# Mutating a minibinder against allophanate hydrolase 2 subunit 1

Target, allophanate hydrolase 2 subunit 1: MQRARCYLLGESAVVLELEPPLSLESQQRIWGLTQRLLESSAVSEVIPGMNNITVVLREPQSLALDGIERLQRWWEESEAMVVESRRIDIPVIYGGSVGPDLAEVAGHCGLSASQVVELHSSVDYIVYFLGFQPGFAYLAGLAPTLSMPRRAEPRLMVPAGSVGIGGSQTGIYPLATPGGWQLIGQTPVRLFNPADNVPTLLAPGDTVRFVPQKEGVC

Starting binder: SRERLERAFRVIKEWYQRAAEALERVIKKVREGDFDVEELALELPPFLDKELIKDLLEKKDVKALEKFRQVFEDRVEELEKEYEEKLKEQ

Here is the predicted structure of the unmutated complex.
Amino acid sequence: MQRARCYLLGESAVVLELEPPLSLESQQRIWGLTQRLLESSAVSEVIPGMNNITVVLREPQSLALDGIERLQRWWEESEAMVVESRRIDIPVIYGGSVGPDLAEVAGHCGLSASQVVELHSSVDYIVYFLGFQPGFAYLAGLAPTLSMPRRAEPRLMVPAGSVGIGGSQTGIYPLATPGGWQLIGQTPVRLFNPADNVPTLLAPGDTVRFVPQKEGVC
Amino acid sequence: SRERLERAFRVIKEWYQRAAEALERVIKKVREGDFDVEELALELPPFLDKELIKDLLEKKDVKALEKFRQVFEDRVEELEKEYEEKLKEQ
Repeated sequence: MQRARCYLLGESAVVLELEPPLSLESQQRIWGLTQRLLESSAVSEVIPGMNNITVVLREPQSLALDGIERLQRWWEESEAMVVESRRIDIPVIYGGSVGPDLAEVAGHCGLSASQVVELHSSVDYIVYFLGFQPGFAYLAGLAPTLSMPRRAEPRLMVPAGSVGIGGSQTGIYPLATPGGWQLIGQTPVRLFNPADNVPTLLAPGDTVRFVPQKEGVC
Repeated sequence: SRERLERAFRVIKEWYQRAAEALERVIKKVREGDFDVEELALELPPFLDKELIKDLLEKKDVKALEKFRQVFEDRVEELEKEYEEKLKEQ
């Protein structure tokens, strides 16, 4: 049985945090708990994360200690929410000017650049949640051999569509931004378009596969 | 359509504007000198890279925070130019 702790965050939020490791089973329980909490009138906001969930209360002073005990009980009673997985292929141009850290990643991992690309692109990743930027999906499934420290000096500008590795995670930057992940490639796919009925391409539960592409494929 | 184009640019521009405003508030608190890194990082909007900002807060690196704020403000100006250019193509 995976341990969880609940604690207060500031004056208005309660956090449930699971002990490592990450698993699809625990994430499915977080998805189930998230859905249940969104139906509660005591809850203002629910923010799921990697092995954690943050719950913002509408009336924090009346629910602080009750909120901890209630969240802990709800977690213990929670059931996994199984979501039908869509399969989404993301074309990626690896290396070169759009993947400037690929050689460093390869060197750190004891692999060739082509071996890094093969290992990164041969995995079905699961979207655990969206956060950070609109359309930024936190993915589970990165091979442990590809884990990378964040850059010692972050880039002031990571281009939109950049594919990176940071710690044990991989993902795609939807919008240009400062960032500290190691950049191994770039996709032309738009992950966020506010003109669409569903403005984010990826959703929790989706399966993502990166597909290496030659330049000019659009 | 013009309406879809305007909405797309406006939403993304507002994201960058809110990011710059959040960094301005963080910079103010760092300059005041009395802050808890964990509490300040957790109070930030989720659209900021919290691990990056926590590292800068621990170092009290106001110059780096200002550079990142400026990047977001520069993106706002670039998006306004892109929007005007797209209107001319219609």

All structures and binding outcomes here are computed; none comes from an experiment.

## Helix 1, helix 4 and the loop after helix 2

Design 1. What does W15N do to the starting binder?

Result: It is computed to be strongly unfavorable. W15, in helix 1, rests against the target's Q133, P134 and L175, and the variant has no reliable modelled pose. Small, polar asparagine probably cannot replace that broad ring.

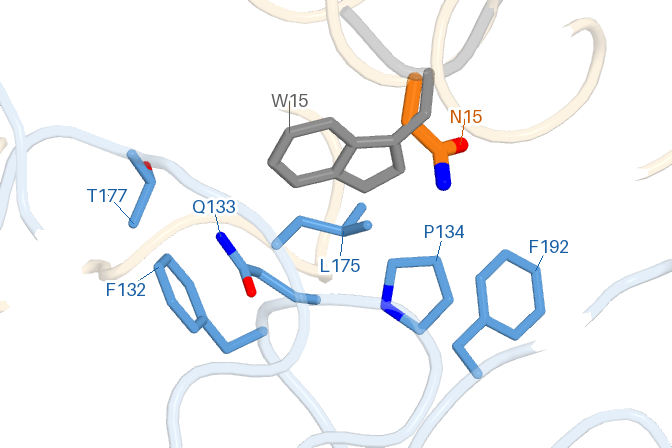
W15N near the target's Q133, P134 and L175, with the old side chain gray, the new one orange and target residues blue. Only one of the repeated predictions is pictured each time, with dashes for its possible hydrogen bonds; only those that persist from model to model count as bonds in the text.

Design 2. How does R75N, in helix 4, fare?

Result: The mutation is computed to be unfavorable, leaving the binder's placement uncertain. R75 only grazes the target's A176, so its contacts do little to explain the loss.

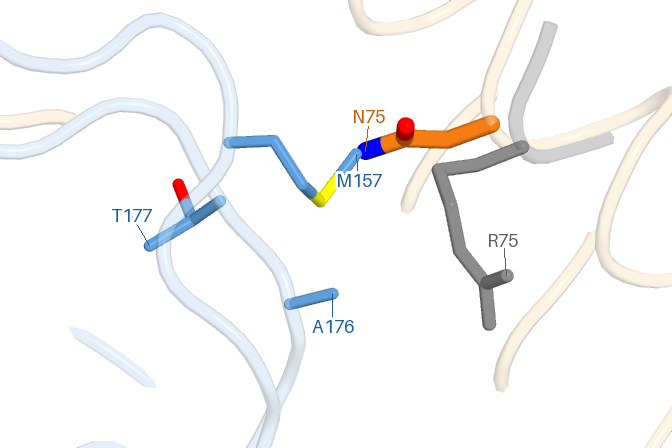
R75N beside the target's M157, A176 and T177.

Design 3. What follows from F47D in the loop?

Result: Predicted binding is essentially unchanged. F47 brushes the target's F132, whereas D47 lies against G131, F132 and Q133 and hydrogen-bonds to the backbone of the last two. Binder P46 and R4 also gain contacts. The cost of stripping water from aspartate may cancel these gains. The starting binder remains the current lead.

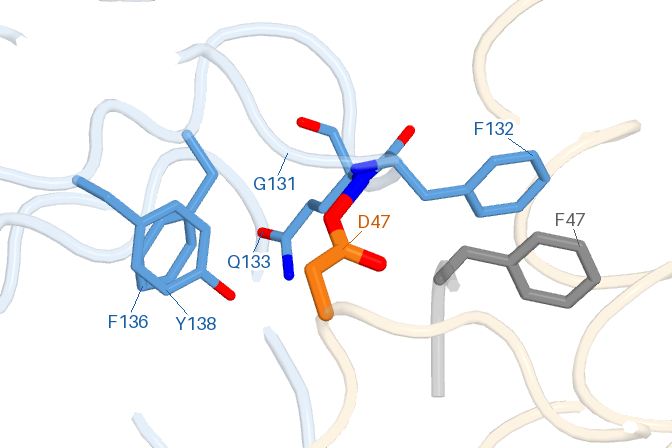
F47D beside the target's G131, F132 and Q133.

## Along helix 1

Design 4. What is the effect of I12S?

Result: This is computed to be unfavorable. I12 fits against the target's L175, F192 and P194, and with serine no dependable pose emerges. A small hydroxyl side chain likely leaves this hydrophobic patch poorly covered.

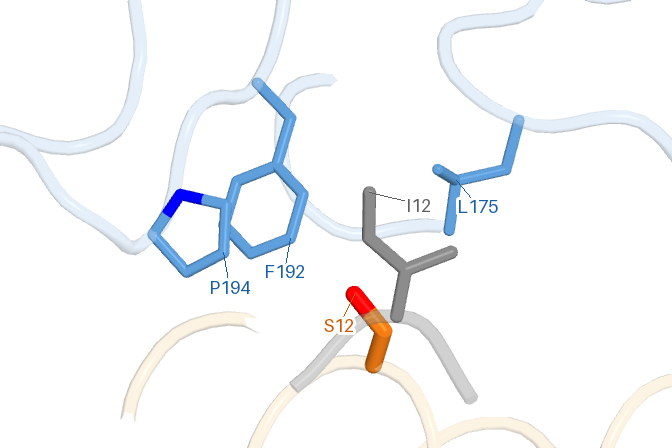
I12S facing the target's L175, F192 and P194.

Design 5. What happens with Y16H?

Result: Histidine is computed to be very unfavorable, and the pose becomes uncertain. Y16 leans on the target's A176 and hydrogen-bonds to its backbone. The shorter histidine may be unable to do both.

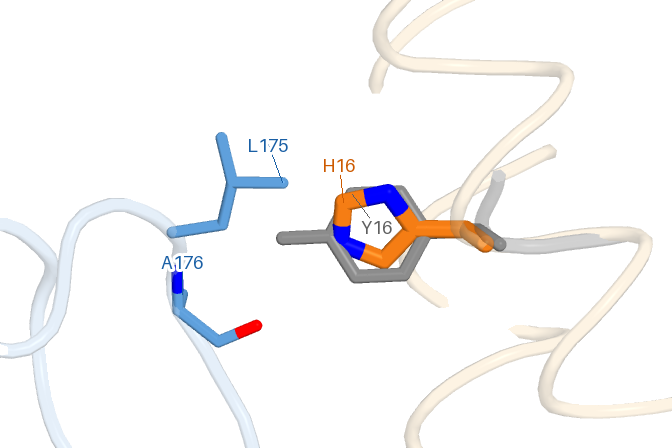
Y16H near the target's L175 and A176.

Design 6. And Y16Q?

Result: Glutamine is computed to be unfavorable, though less so than histidine, and gives no trustworthy pose. It can donate a hydrogen bond, but lacks the rigid ring that presumably positions tyrosine's hydroxyl at the target's A176.

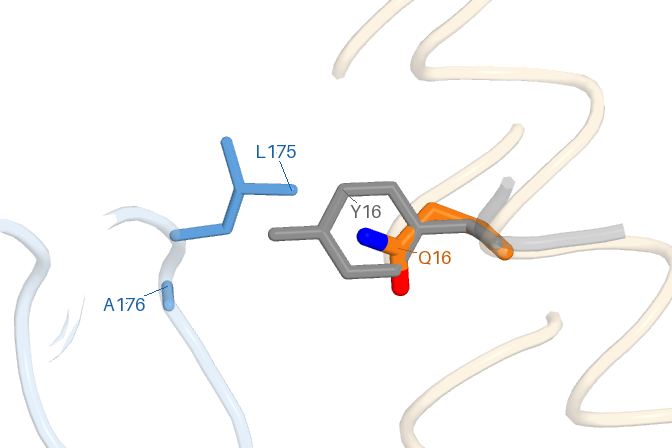
Y16Q near the target's L175 and A176.

Design 7. How does R4M compare with the current lead?

Result: It is computed to be neutral and is not kept. R4 lies against the target's A195, which methionine only skims. This contact near the start of the helix seems to contribute little.

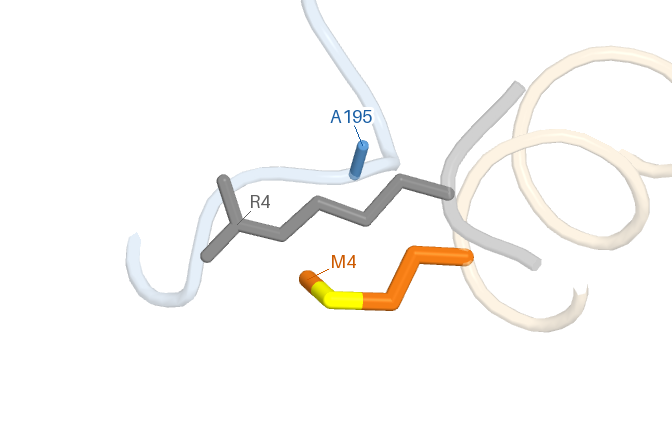
R4M next to the target's A195.

Design 8. What does Y16W do?

Result: The swap is computed to be strongly unfavorable, with no convincing pose. Tryptophan is aromatic too, but it is bulkier and its hydrogen-bond donor sits elsewhere. A ring alone apparently cannot reproduce tyrosine's fit at the target's A176.

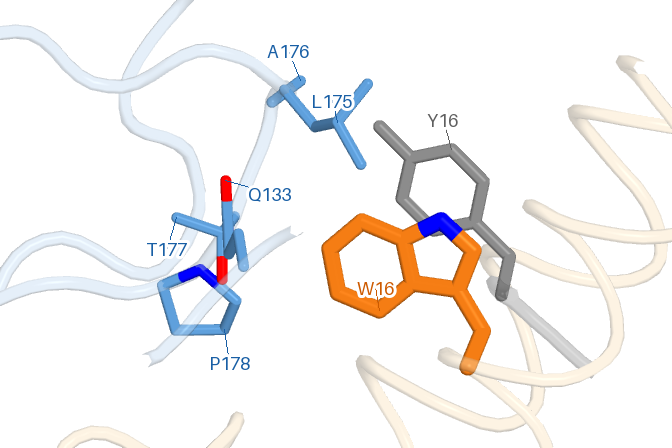
Y16W among the target's Q133, L175, A176, T177 and P178.

Design 9. What comes of R7S?

Result: The computed outcome hardly moves, and the current lead stays. R7 hydrogen-bonds to the backbone of the target's A195, while serine makes no lasting contact. That bond appears dispensable, perhaps because water can substitute for it.

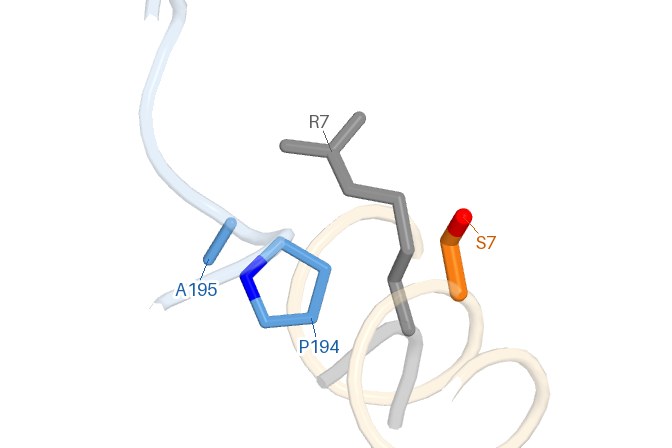
R7S near the target's P194 and A195.

## Helices 4 and 1

Design 10. How does R75D fare?

Result: It is computed to be highly unfavorable, more so than R75N, and the pose is again unreliable. R75's faint touch on the target's A176 cannot account for this. Both replacements are short and poor at forming helices, so they may unsettle helix 4, with charge reversal possibly adding to the cost.

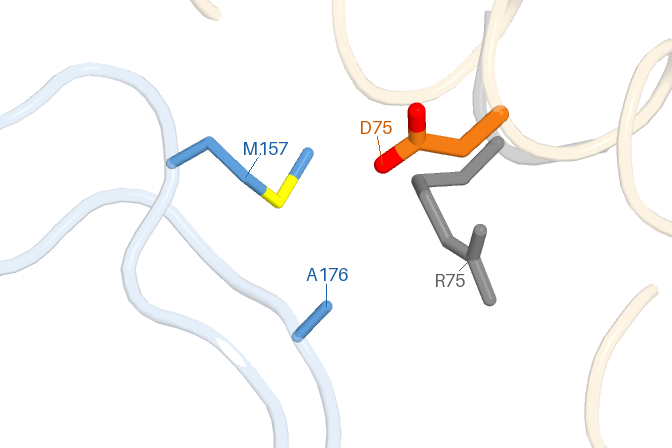
R75D near the target's M157 and A176.

Design 11. What is the effect of A8E, in helix 1?

Result: Glutamate is computed to be favorable, and this design becomes the current lead. A8 touches the target's P194; E8 keeps that contact and adds a salt bridge to the target's R190. Binder R4 also gains a hydrogen bond to the A195 backbone and a salt bridge to D196. Charge pairing beside the hydrophobic patch is the likely benefit.

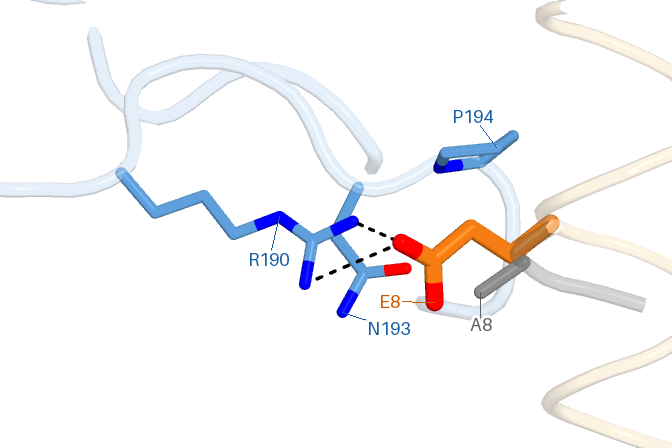
A8E with the target's R190, N193 and P194.

Design 12. With E8 in place, what does Y16K do?

Result: Lysine is computed to be very unfavorable, and the binder cannot be placed with confidence. It has length, but a flexible, charged chain probably makes a poor substitute for tyrosine's flat ring against the target's A176.

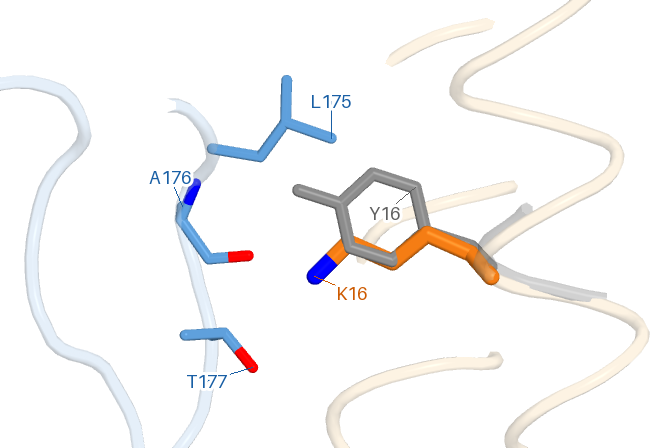
Y16K near the target's L175, A176 and T177.

Design 13. What about K67W, in helix 4?

Result: This mutation is computed to be strongly unfavorable. K67 only brushes the target's L156, and tryptophan makes fuller contact with it. Meanwhile binder E39 meets the target's G10 and comes close to its like-charged E11. Repulsion may contribute, but the contacts do not clearly explain so large a loss.

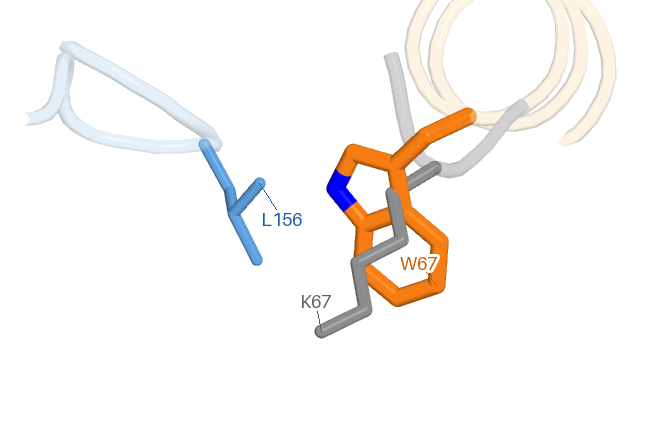
K67W beside the target's L156.

Design 14. How does Y16V turn out?

Result: Valine is computed to be markedly unfavorable, with no reliable pose. Its short side chain cannot hydrogen-bond to the backbone of the target's A176. Taken together, the substitutions here suggest that tyrosine's shape and hydroxyl both matter.

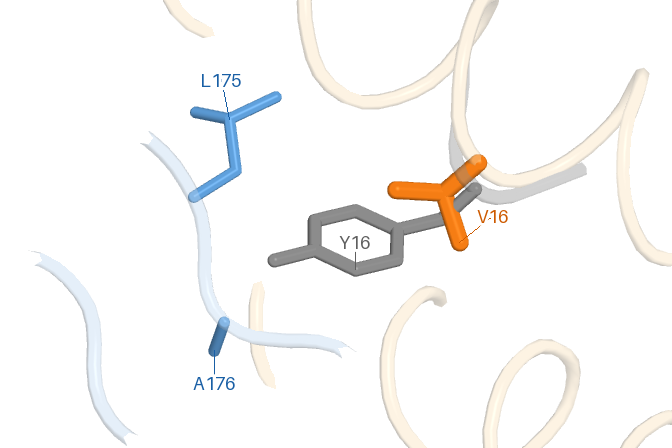
Y16V near the target's L175 and A176.

## Around the loop and on helix 1

Design 15. What does D49W do in the loop?

Result: It is computed to be favorable and joins A8E in the current lead. D49 forms a salt bridge with the target's R150, yet W49 holds no consistent target contact. Binder E38 newly touches the target's L9. These contacts leave the improvement largely unexplained.

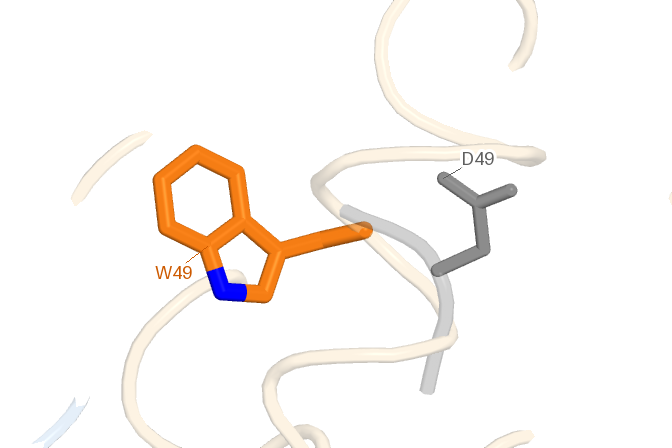
D49W, with no target residue near enough to be drawn.

Design 16. What follows from V11E, in helix 1?

Result: The change is computed to be unfavorable. Valine and glutamate both rest on the target's P194, and binder R7 gains contact with A195. The contacts show no loss, but a charged group may be costly so near the hydrophobic patch.

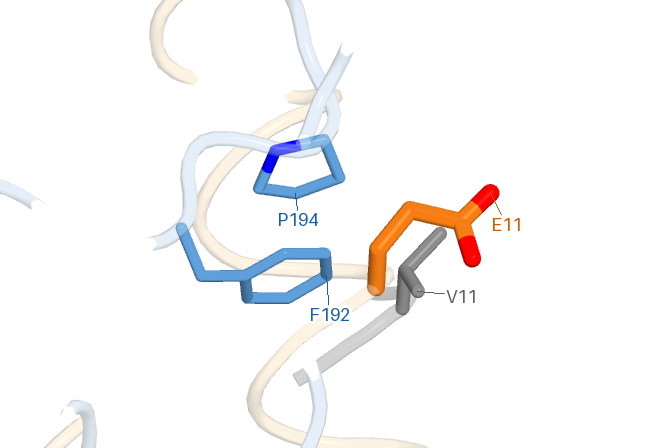
V11E beside the target's F192 and P194.

Design 17. How does P45S, at the end of helix 2, fare?

Result: Serine is computed to be favorable and is carried forward with A8E and D49W. P45 has no stable target contact, and S45 merely grazes the target's F132. The larger changes are elsewhere: binder L48 now meets the target's P178, and W49 meets P154 and P178. Binder L42, L52 and F68 lose contacts with the target's L9, P178 and P154, respectively. Removing proline's backbone constraint may let the loop settle differently.

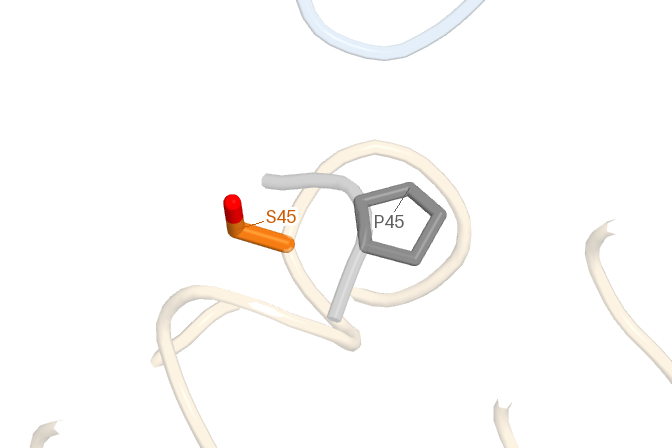
P45S, with no target residue within drawing range.

Design 18. With S45 present, what does W49D do?

Result: The reversal is computed to be neutral, so W49 stays. Tryptophan lies across the target's R150, P154, P178, G179 and G180; aspartate instead forms a salt bridge with R150. Binder E51, L52 and V71 gain contacts with R150, P154 and P178, respectively, while K67 loses L156. In this setting, the two arrangements seem to be of similar value.

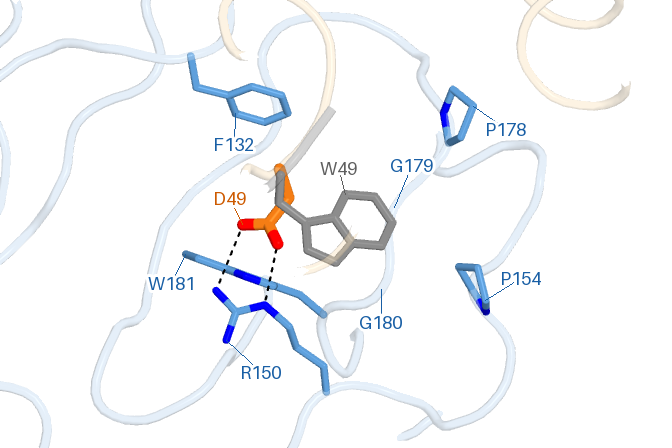
W49D among the target's R150, P154, P178, G179 and G180.

## What this target wants from a binder

The best design overall is design 17, carrying A8E + P45S + D49W. It has a confidently modelled interface and is predicted to bind far better than the starting binder.

Final binder: SRERLEREFRVIKEWYQRAAEALERVIKKVREGDFDVEELALELSPFLWKELIKDLLEKKDVKALEKFRQVFEDRVEELEKEYEEKLKEQ

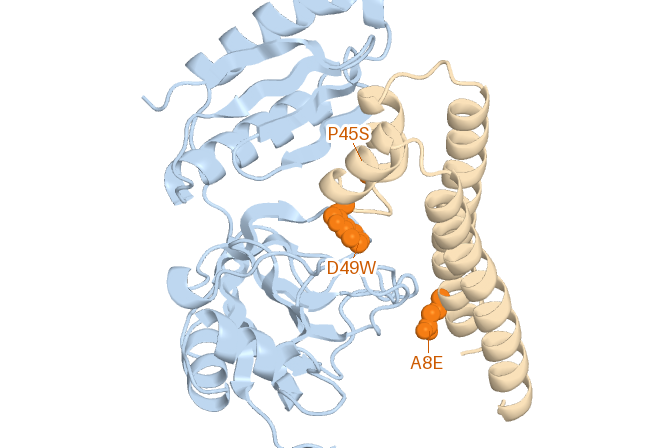
The final complex, with the target pale blue, the binder pale orange and the mutated side chains as orange spheres.

The predictions favor a hydrophobic face on helix 1: I12 against the target's L175, F192 and P194, a large ring at W15 against Q133, P134 and L175, and nonpolar V11 on P194. Position 16 favors tyrosine, with its hydrogen bond to the A176 backbone, over every replacement tried. Beside this face, glutamate at position 8 pairs with the target's R190. Positions 4 and 7 tolerate the substitutions tried.

A second patch, around the target's P154, L156 and P178, is covered by binder L48, W49, F68, V71 and F72, while E51 pairs with the target's R150. Of these binder positions only 49 is varied, and it accepts tryptophan or aspartate once S45 is present. Serine is favored over proline at position 45.

The predictions argue against small polar residues at binder positions 12 and 15, glutamate at 11, tryptophan at 67, and asparagine or aspartate in place of R75. They also caution against judging by contacts alone: F47D adds hydrogen bonds without a computed gain, while R75 matters despite scarcely reaching the target.